Designing a nanobody against a molybdopterin synthase sulfur carrier subunit

The target was the sulfur carrier subunit of bacterial molybdopterin synthase, a small protein that supplies sulfur for making the molybdenum cofactor. Its site spanned several strands, neighboring loops and the edge of a helix. All structures and effects described here came from computational prediction, and none was measured.

Target sequence: MKIKVKYFLNFKKISGHSKEELFFKNEEVNVQDVFKVLNNKYQIEYKKVVSTGIVMVNNRSINQLKKENTILKDGDELIILPMISGG

Starting nanobody: QVKLEESGGGSVQTGGSLRLTCAASGRNIIILYMGWFRQAPGKEREFVSGILWSDGRTGYADSVKGRFTISRDNAKNTVDLQMNSLKPEDTAIYYCAAIARYEDDPRGYTYMYWGQGTQVTVSS

Here is the predicted structure of the unmutated complex.
Amino acid sequence: MKIKVKYFLNFKKISGHSKEELFFKNEEVNVQDVFKVLNNKYQIEYKKVVSTGIVMVNNRSINQLKKENTILKDGDELIILPMISGG
Amino acid sequence: QVKLEESGGGSVQTGGSLRLTCAASGRNIIILYMGWFRQAPGKEREFVSGILWSDGRTGYADSVKGRFTISRDNAKNTVDLQMNSLKPEDTAIYYCAAIARYEDDPRGYTYMYWGQGTQVTVSS
Repeated sequence: MKIKVKYFLNFKKISGHSKEELFFKNEEVNVQDVFKVLNNKYQIEYKKVVSTGIVMVNNRSINQLKKENTILKDGDELIILPMISGG
Repeated sequence: QVKLEESGGGSVQTGGSLRLTCAASGRNIIILYMGWFRQAPGKEREFVSGILWSDGRTGYADSVKGRFTISRDNAKNTVDLQMNSLKPEDTAIYYCAAIARYEDDPRGYTYMYWGQGTQVTVSS
């Protein structure tokens, strides 16, 4: 399963990429599984991102889906933005 | 191509108010997010406020919370920033930003766009 990740602003600086493709062998992949990889590679933690920014799957916020438990499909795009303060 | 146009900038005294507007234009665009950033001389561009298009959730930098209000018009693809109780430290160039995709893009990629900026000056 291939998941595309798009990085903006400080996340682009942290990862060193504007976009990246992640590959998973699992039959079922959710947003949390993707963030386990992002945390391992770049120290981008799910809890911190959602408190200070936006996580989108394709054109929808994960808040309108199942948040960290949102199931992803092959070729889905996860977008990470540090645009909204949690405070 | 997506274009962002800011308006409403200017000069005011401490305690004054300004309202910024940003309009996004382009054929077959789907807006995901719009927001405001600012850059003071010698500083990095910083987040001010943003609004998510899907559910209207808003966010604010701590330095402006309670003083600034962001709102949107989905039909016009515009976002407004009402800035009240302005302080000299709010002096900056204010940039509109948008995250959007083209409805007909075969790859479905999203892109970030920036406006050219509008100057806000708050005098003592």

Residues are numbered sequentially along each chain, without an antibody numbering scheme. On the target, F8, L9, I54, M56, I79, L81, M83 and I84 offered hydrophobic surface, bordered by K4, K6, K19 and E77 on the strands and Q64 on the helix. Each design was made from, and compared with, the best so far, called the template.

With I99S in CDR3, the nanobody was predicted to bind worse. The isoleucine had rested against the target's F8 and L81, and with serine no reliable pose emerged. A small polar side chain probably left these hydrophobic residues poorly covered.

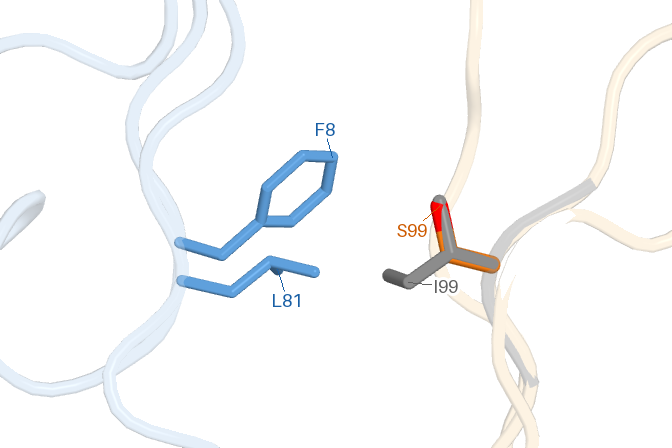
I99S overlaid on the template's pose near target F8 and L81, with the old side chain gray, the new one orange and target residues blue. Here and below, any dashes link polar atoms that lie close in one sampled model; some don't hold up in repeat predictions, and the text doesn't count them.

R107L, also in CDR3, was predicted to bind about as well as the template. Leucine removed a positive charge near the target's K19 and kept the backbone hydrogen bond to its K4, while the binder's L52 lost contact with target M56. Relieving the possible repulsion brought no net gain, and the replacement was set aside.

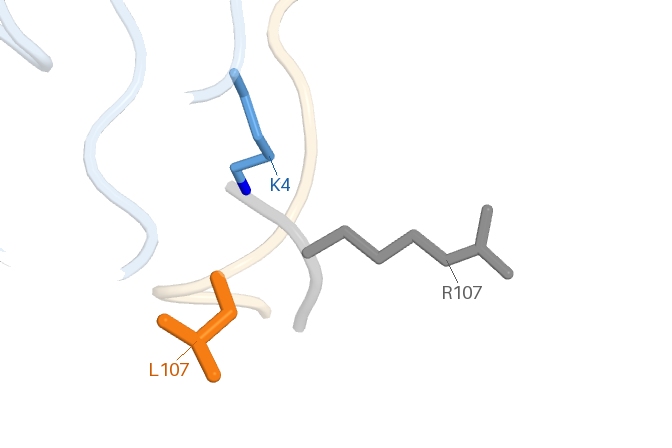
R107L beside target K4.

The CDR2 replacement R57I left predicted binding essentially unchanged. Arginine had only grazed the target's I54, N63 and I84, and isoleucine grazed N63 alone. Neither seemed to contribute much, so arginine stayed.

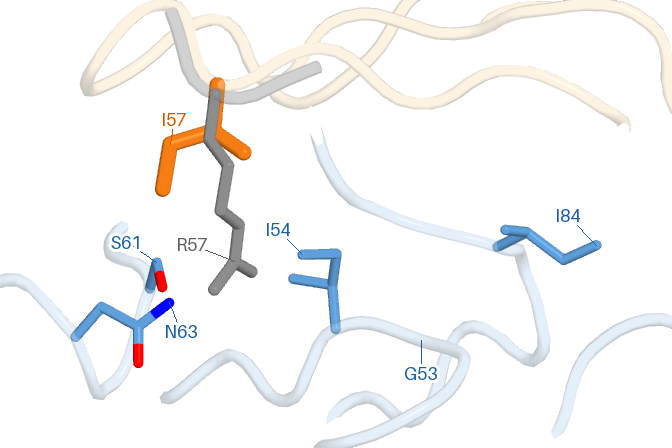
R57I with target I54, N63 and I84.

A design carrying D55S in CDR2 was predicted to bind worse. Aspartate had lain against the target's Q64, whereas the serine variant could not be placed with confidence. Serine may have been too short, or lacked the charge, to maintain this contact with the polar helix edge.

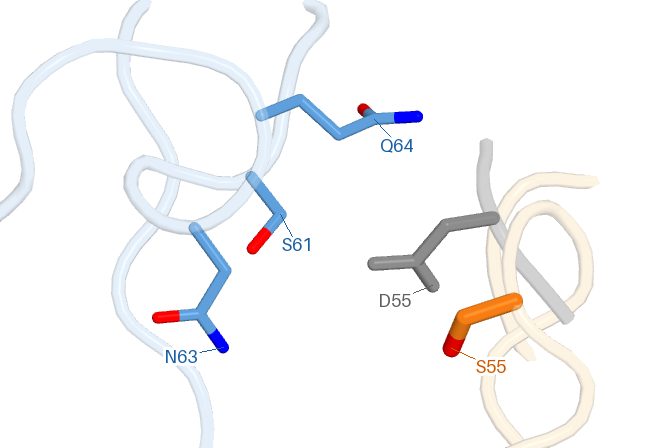
D55S near target S61, N63 and Q64.

Combining S54L in CDR2 with R107L, T110S and Y111E in CDR3 gave a design predicted to bind far better. L54 traded a hydrogen bond to the target's Q64 for packing against its R60. S110 hydrogen bonded to target E77 through both backbone and side chain, where threonine had bonded to the K6 backbone partner site and leaned on I79. E111 formed a salt bridge with target K6, which tyrosine had only brushed. L107 now skimmed target K4, and the binder's G108 took up a backbone hydrogen bond to it. A better match to the charged strands was a plausible explanation, although no single replacement could be credited. This design became the template, with all four carried forward.

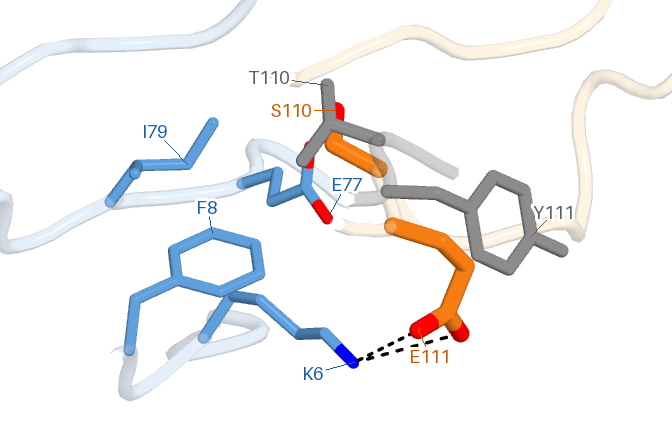
T110S and Y111E among target K6, F8, E77 and I79.

When D55E and G59E in CDR2 were joined by P106L and E111L in CDR3, the nanobody was predicted to bind worse. E55 still met the target's Q64 and E59 reached its M83, while L106 found no lasting partner. L111 could not keep the salt bridge to target K6. That loss was a reasonable suspect, but the four effects could not be separated.

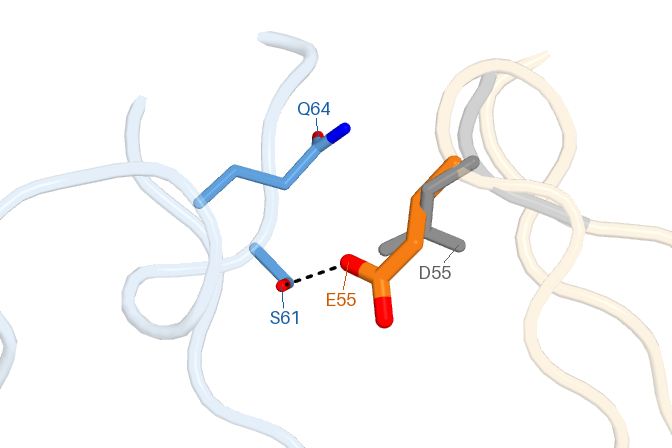
D55E beside target S61 and Q64.

L32W in CDR1 was predicted to bind worse than the template. Tryptophan retained leucine's contacts with the target's M56 and N59 and also reached I79. The contacts did not explain the decline, though the bulky ring may have fitted awkwardly.

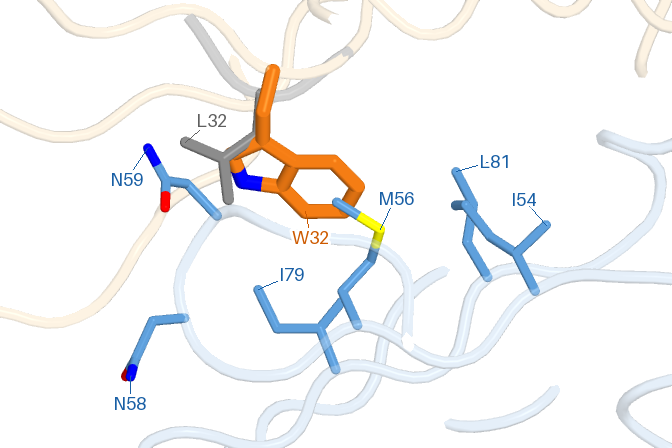
L32W with target M56, N59 and I79.

The design with L32M and Y33R in CDR1, D55N in CDR2 and L107M in CDR3 was predicted to bind far worse. It had no dependable pose. In the template, Y33 covered the target's L81 and I84, a hydrophobic surface that would be expected to suit arginine poorly. However, the residues facing target M56, Q64 and K4 had changed too, leaving the cause uncertain.

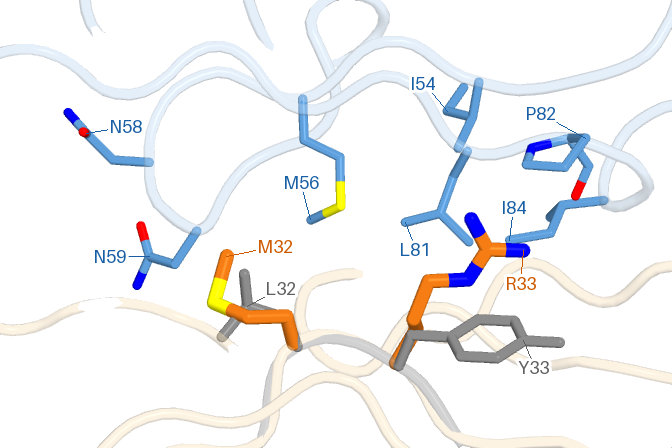
Y33R and L32M overlaid on the template's pose near target M56, N59, L81 and I84.

After S110V in CDR3, the nanobody was predicted to bind worse. Valine packed against the target's F8 and I79 and made a backbone hydrogen bond to K6, but the bonds to E77 disappeared. The binder's L32, D55 and G108 also lost contacts with target N59, Q64 and K4, respectively. Added hydrophobic packing apparently could not make up for these losses.

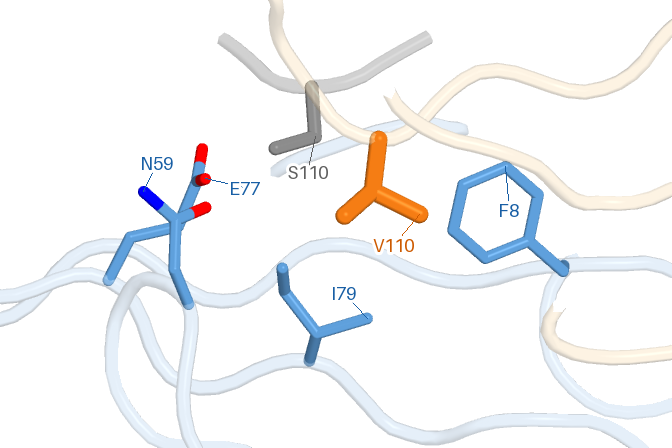
S110V among target F8, E77 and I79.

Y109V, at the adjacent CDR3 position, was predicted to bind worse. Tyrosine had spread across the target's K4, K6 and K19, whereas valine reached only K6, to which the binder's S110 gained a backbone hydrogen bond. Lysines have long hydrocarbon stems, and a broad aromatic ring probably covered them more effectively.

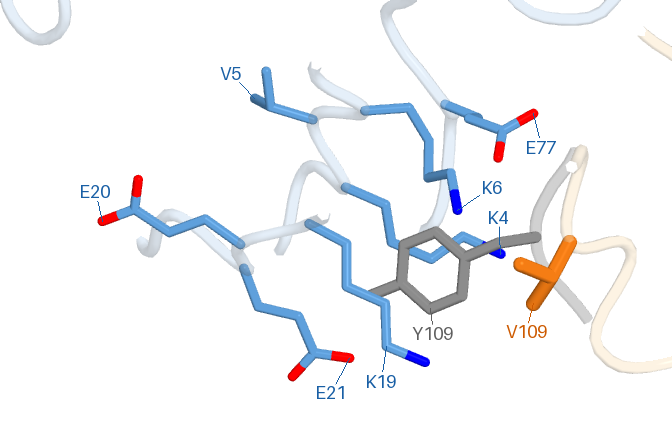
Y109V facing target K4, K6 and K19.

With L52K in CDR2, the design was predicted to bind far worse. Leucine had nestled against the target's I54 and I84, and the lysine variant yielded no credible arrangement. Burying a charge between these hydrophobic side chains was likely to be costly.

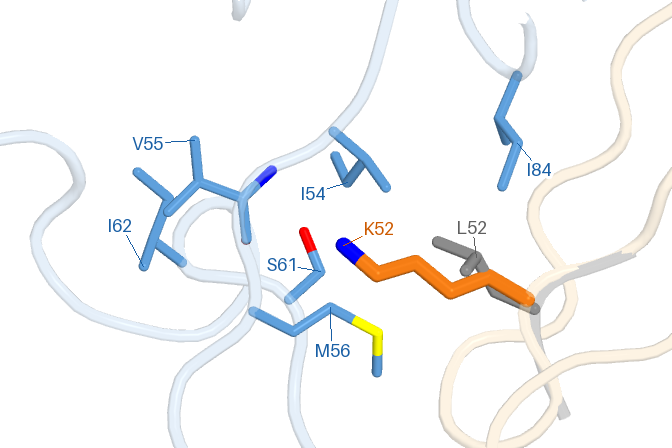
L52K overlaid on the template's pose near target I54, M56 and I84.

L32V in CDR1, together with D104N, L107D and S110L in CDR3, produced a nanobody predicted to bind far worse. The shorter V32 kept the target's M56 but lost N59, and neither N104 nor D107 had a stable partner. L110 exchanged the bonds to target E77 for a backbone bond to K6 and packing on I79, while the binder's G108 let go of target K4. The resemblance to S110V suggested a shared problem, without isolating it.

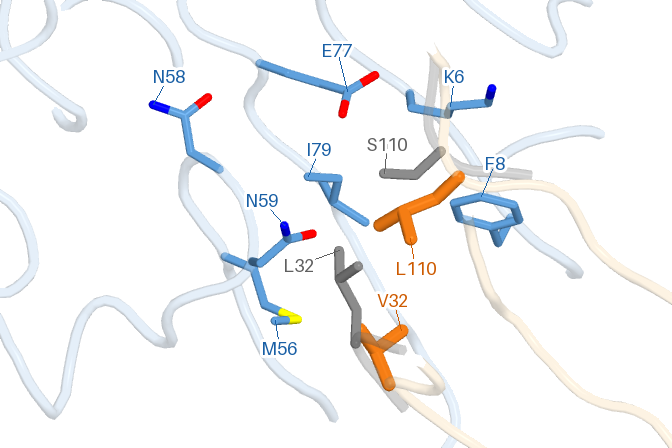
S110L and L32V with target K6, M56, N59, E77 and I79.

A design combining Y33I in CDR1 with R101K, Y109K and M112E in CDR3 was predicted to bind far worse. E112 still touched the target's F8 and L9, adding a hydrogen bond to the L9 backbone and a salt bridge to K12. K101 skimmed target N59, where arginine had stood near the like charge of K4. But I33 held only target L81, and K109 lost tyrosine's contacts with the lysines. The pose shifted, taking the binder's L32 away from target M56 and N59, and its D55 away from Q64. The new polar bonds did not appear to compensate for this rearrangement.

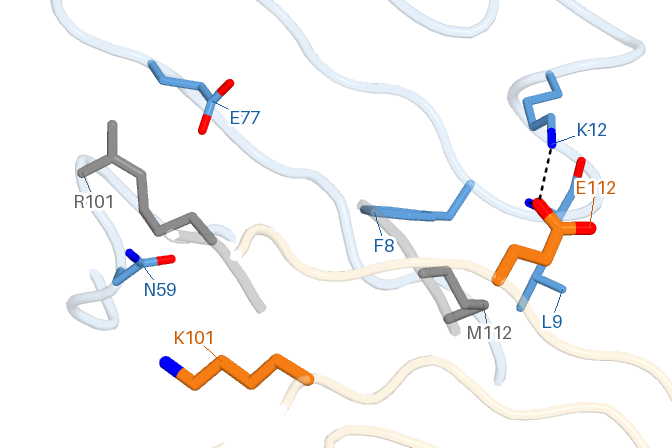
M112E and R101K with target F8, L9, K12 and N59.

On its own, D55E in CDR2 was predicted to bind better. Glutamate lay against the target's Q64 just as aspartate had, so the contacts gave no clear reason, although the extra methylene may have let the acid sit more comfortably. The earlier decline of a design containing D55E therefore seemed to stem from the accompanying replacements. E55 entered the template.

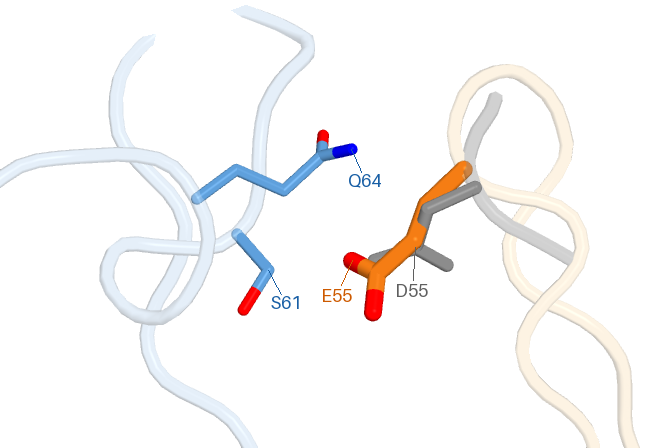
D55E alone, beside target S61 and Q64.

The CDR3 replacement S110Q was predicted to bind far worse. Serine had hydrogen bonded to the target's E77, and with glutamine the complex could not be modelled reliably. Glutamine can also donate hydrogen bonds, so its greater length was the likelier difficulty.

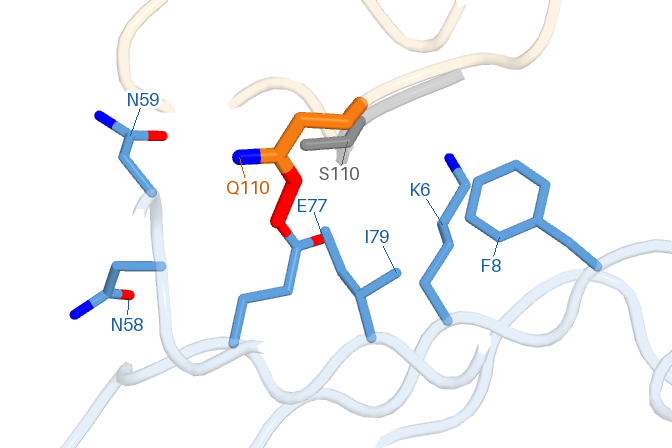
S110Q near target K6, F8, E77 and I79.

With E55S in CDR2 and L107E, Y109R and E111Y in CDR3, the nanobody was predicted to bind far worse. No trustworthy pose was found. The design had given up the acid beside the target's Q64 and the salt bridge to its K6, and had replaced the ring covering its lysines with a positive charge. Any of these could have contributed.

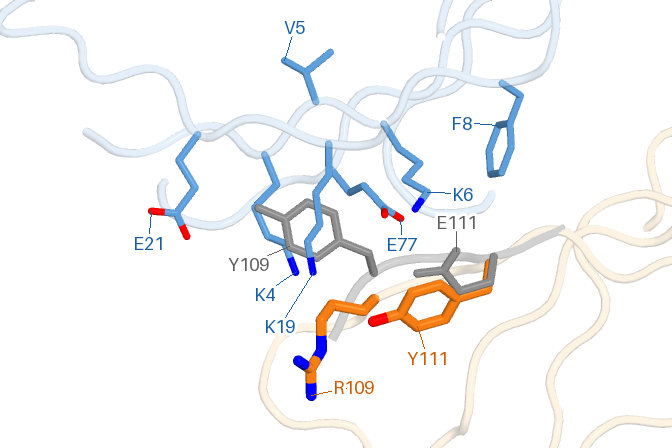
Y109R and E111Y overlaid on the template's pose near target K4, K6 and K19.

T58W in CDR2 gave a design predicted to bind worse. Threonine had lightly touched the target's I84, and tryptophan made no persistent contact. So small a change in contacts did little to explain the result.

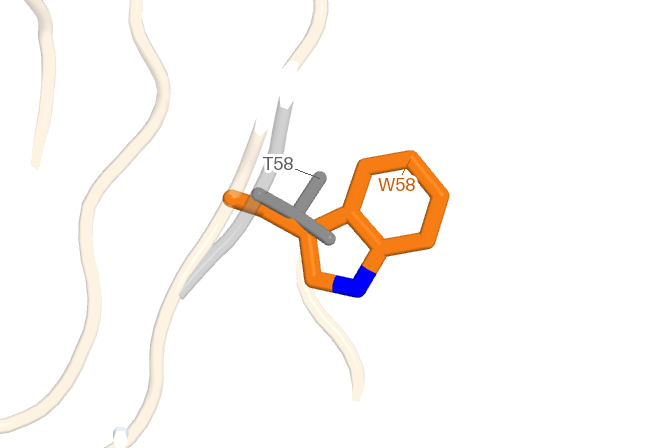
T58W, with no target residue close enough to be drawn.

For S110G in CDR3, the prediction was far worse binding. Glycine kept the backbone hydrogen bond to the target's E77 but had no hydroxyl for the side-chain bond. The binder's Y109 gained contact with target E77 and its Y60 bonded to target S85, while its L32 lost target M56. Small size alone seemed insufficient here, and glycine may also have loosened the loop.

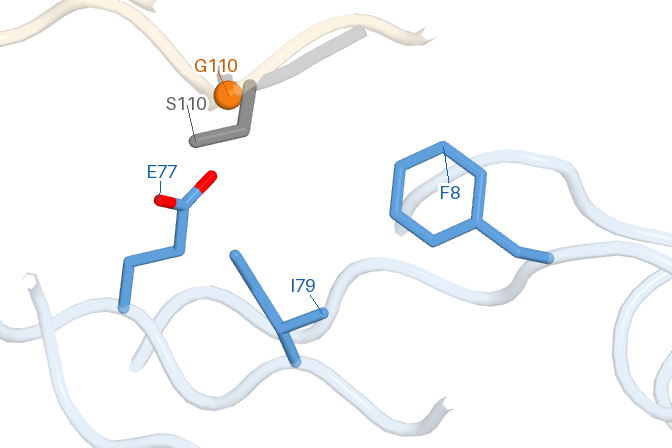
S110G near target F8, E77 and I79.

Y33F in CDR1 was predicted to bind better. In this template tyrosine had rested on the target's L81, whereas phenylalanine settled against M83 and I84, and the binder's L52 lost contact with target M56. Removing the hydroxyl probably suited the ring to its hydrophobic surroundings. The replacement was kept.

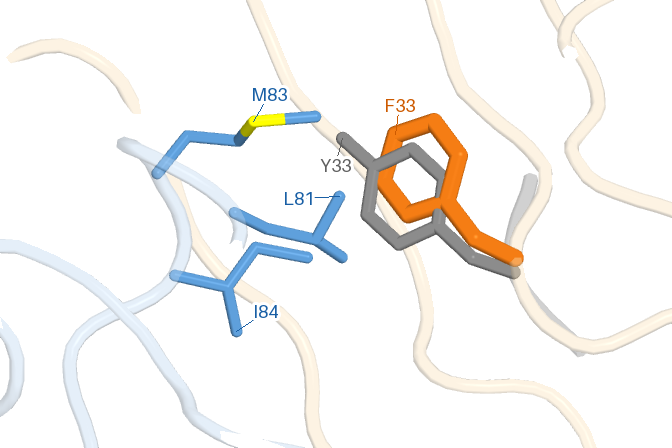
Y33F with target L81, M83 and I84.

The best design overall thus carried Y33F, S54L, D55E, R107L, T110S and Y111E. It was predicted to bind far better than the starting nanobody, and its interface was modelled with confidence.

Final nanobody: QVKLEESGGGSVQTGGSLRLTCAASGRNIIILFMGWFRQAPGKEREFVSGILWLEGRTGYADSVKGRFTISRDNAKNTVDLQMNSLKPEDTAIYYCAAIARYEDDPLGYSEMYWGQGTQVTVSS

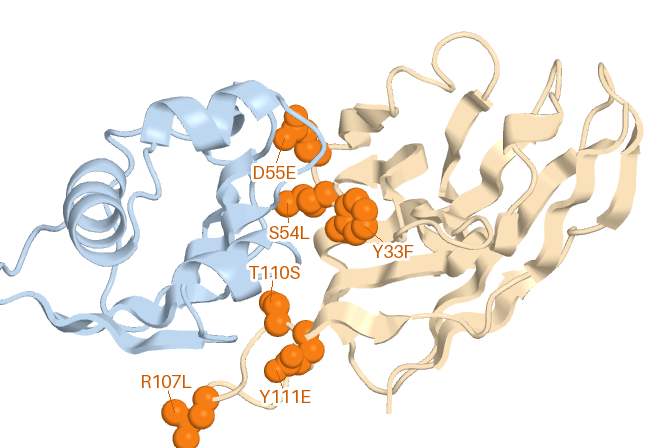
The whole final complex, with the target pale blue, the binder pale orange and side chains that differ from the start shown as orange spheres.

Against this target, the predictions favored nonpolar side chains over the hydrophobic surface: the binder's L32 on target M56, F33 on M83 and I84, L52 on I54 and I84, and I99 on F8 and L81. The binder's M112 and framework F37 and W114 covered target L9, although none was tested alone. Along the charged strands, the predictions favored an aromatic Y109 across the target's lysines and a small hydroxyl-bearing S110 bonded to its E77, with glutamate preferred at binder position 55 beside target Q64. The binder's E111, paired with target K6, and L54, against target R60, belonged to the improved interface but were never credited individually.

The predictions argued against a charge at binder position 52, serine at 55 or 99, tryptophan at 32 or 58, valine at 109, and either enlarging or removing the serine side chain at 110. Additional contacts were not enough when the side chain making them suited its surroundings poorly or displaced those already in place.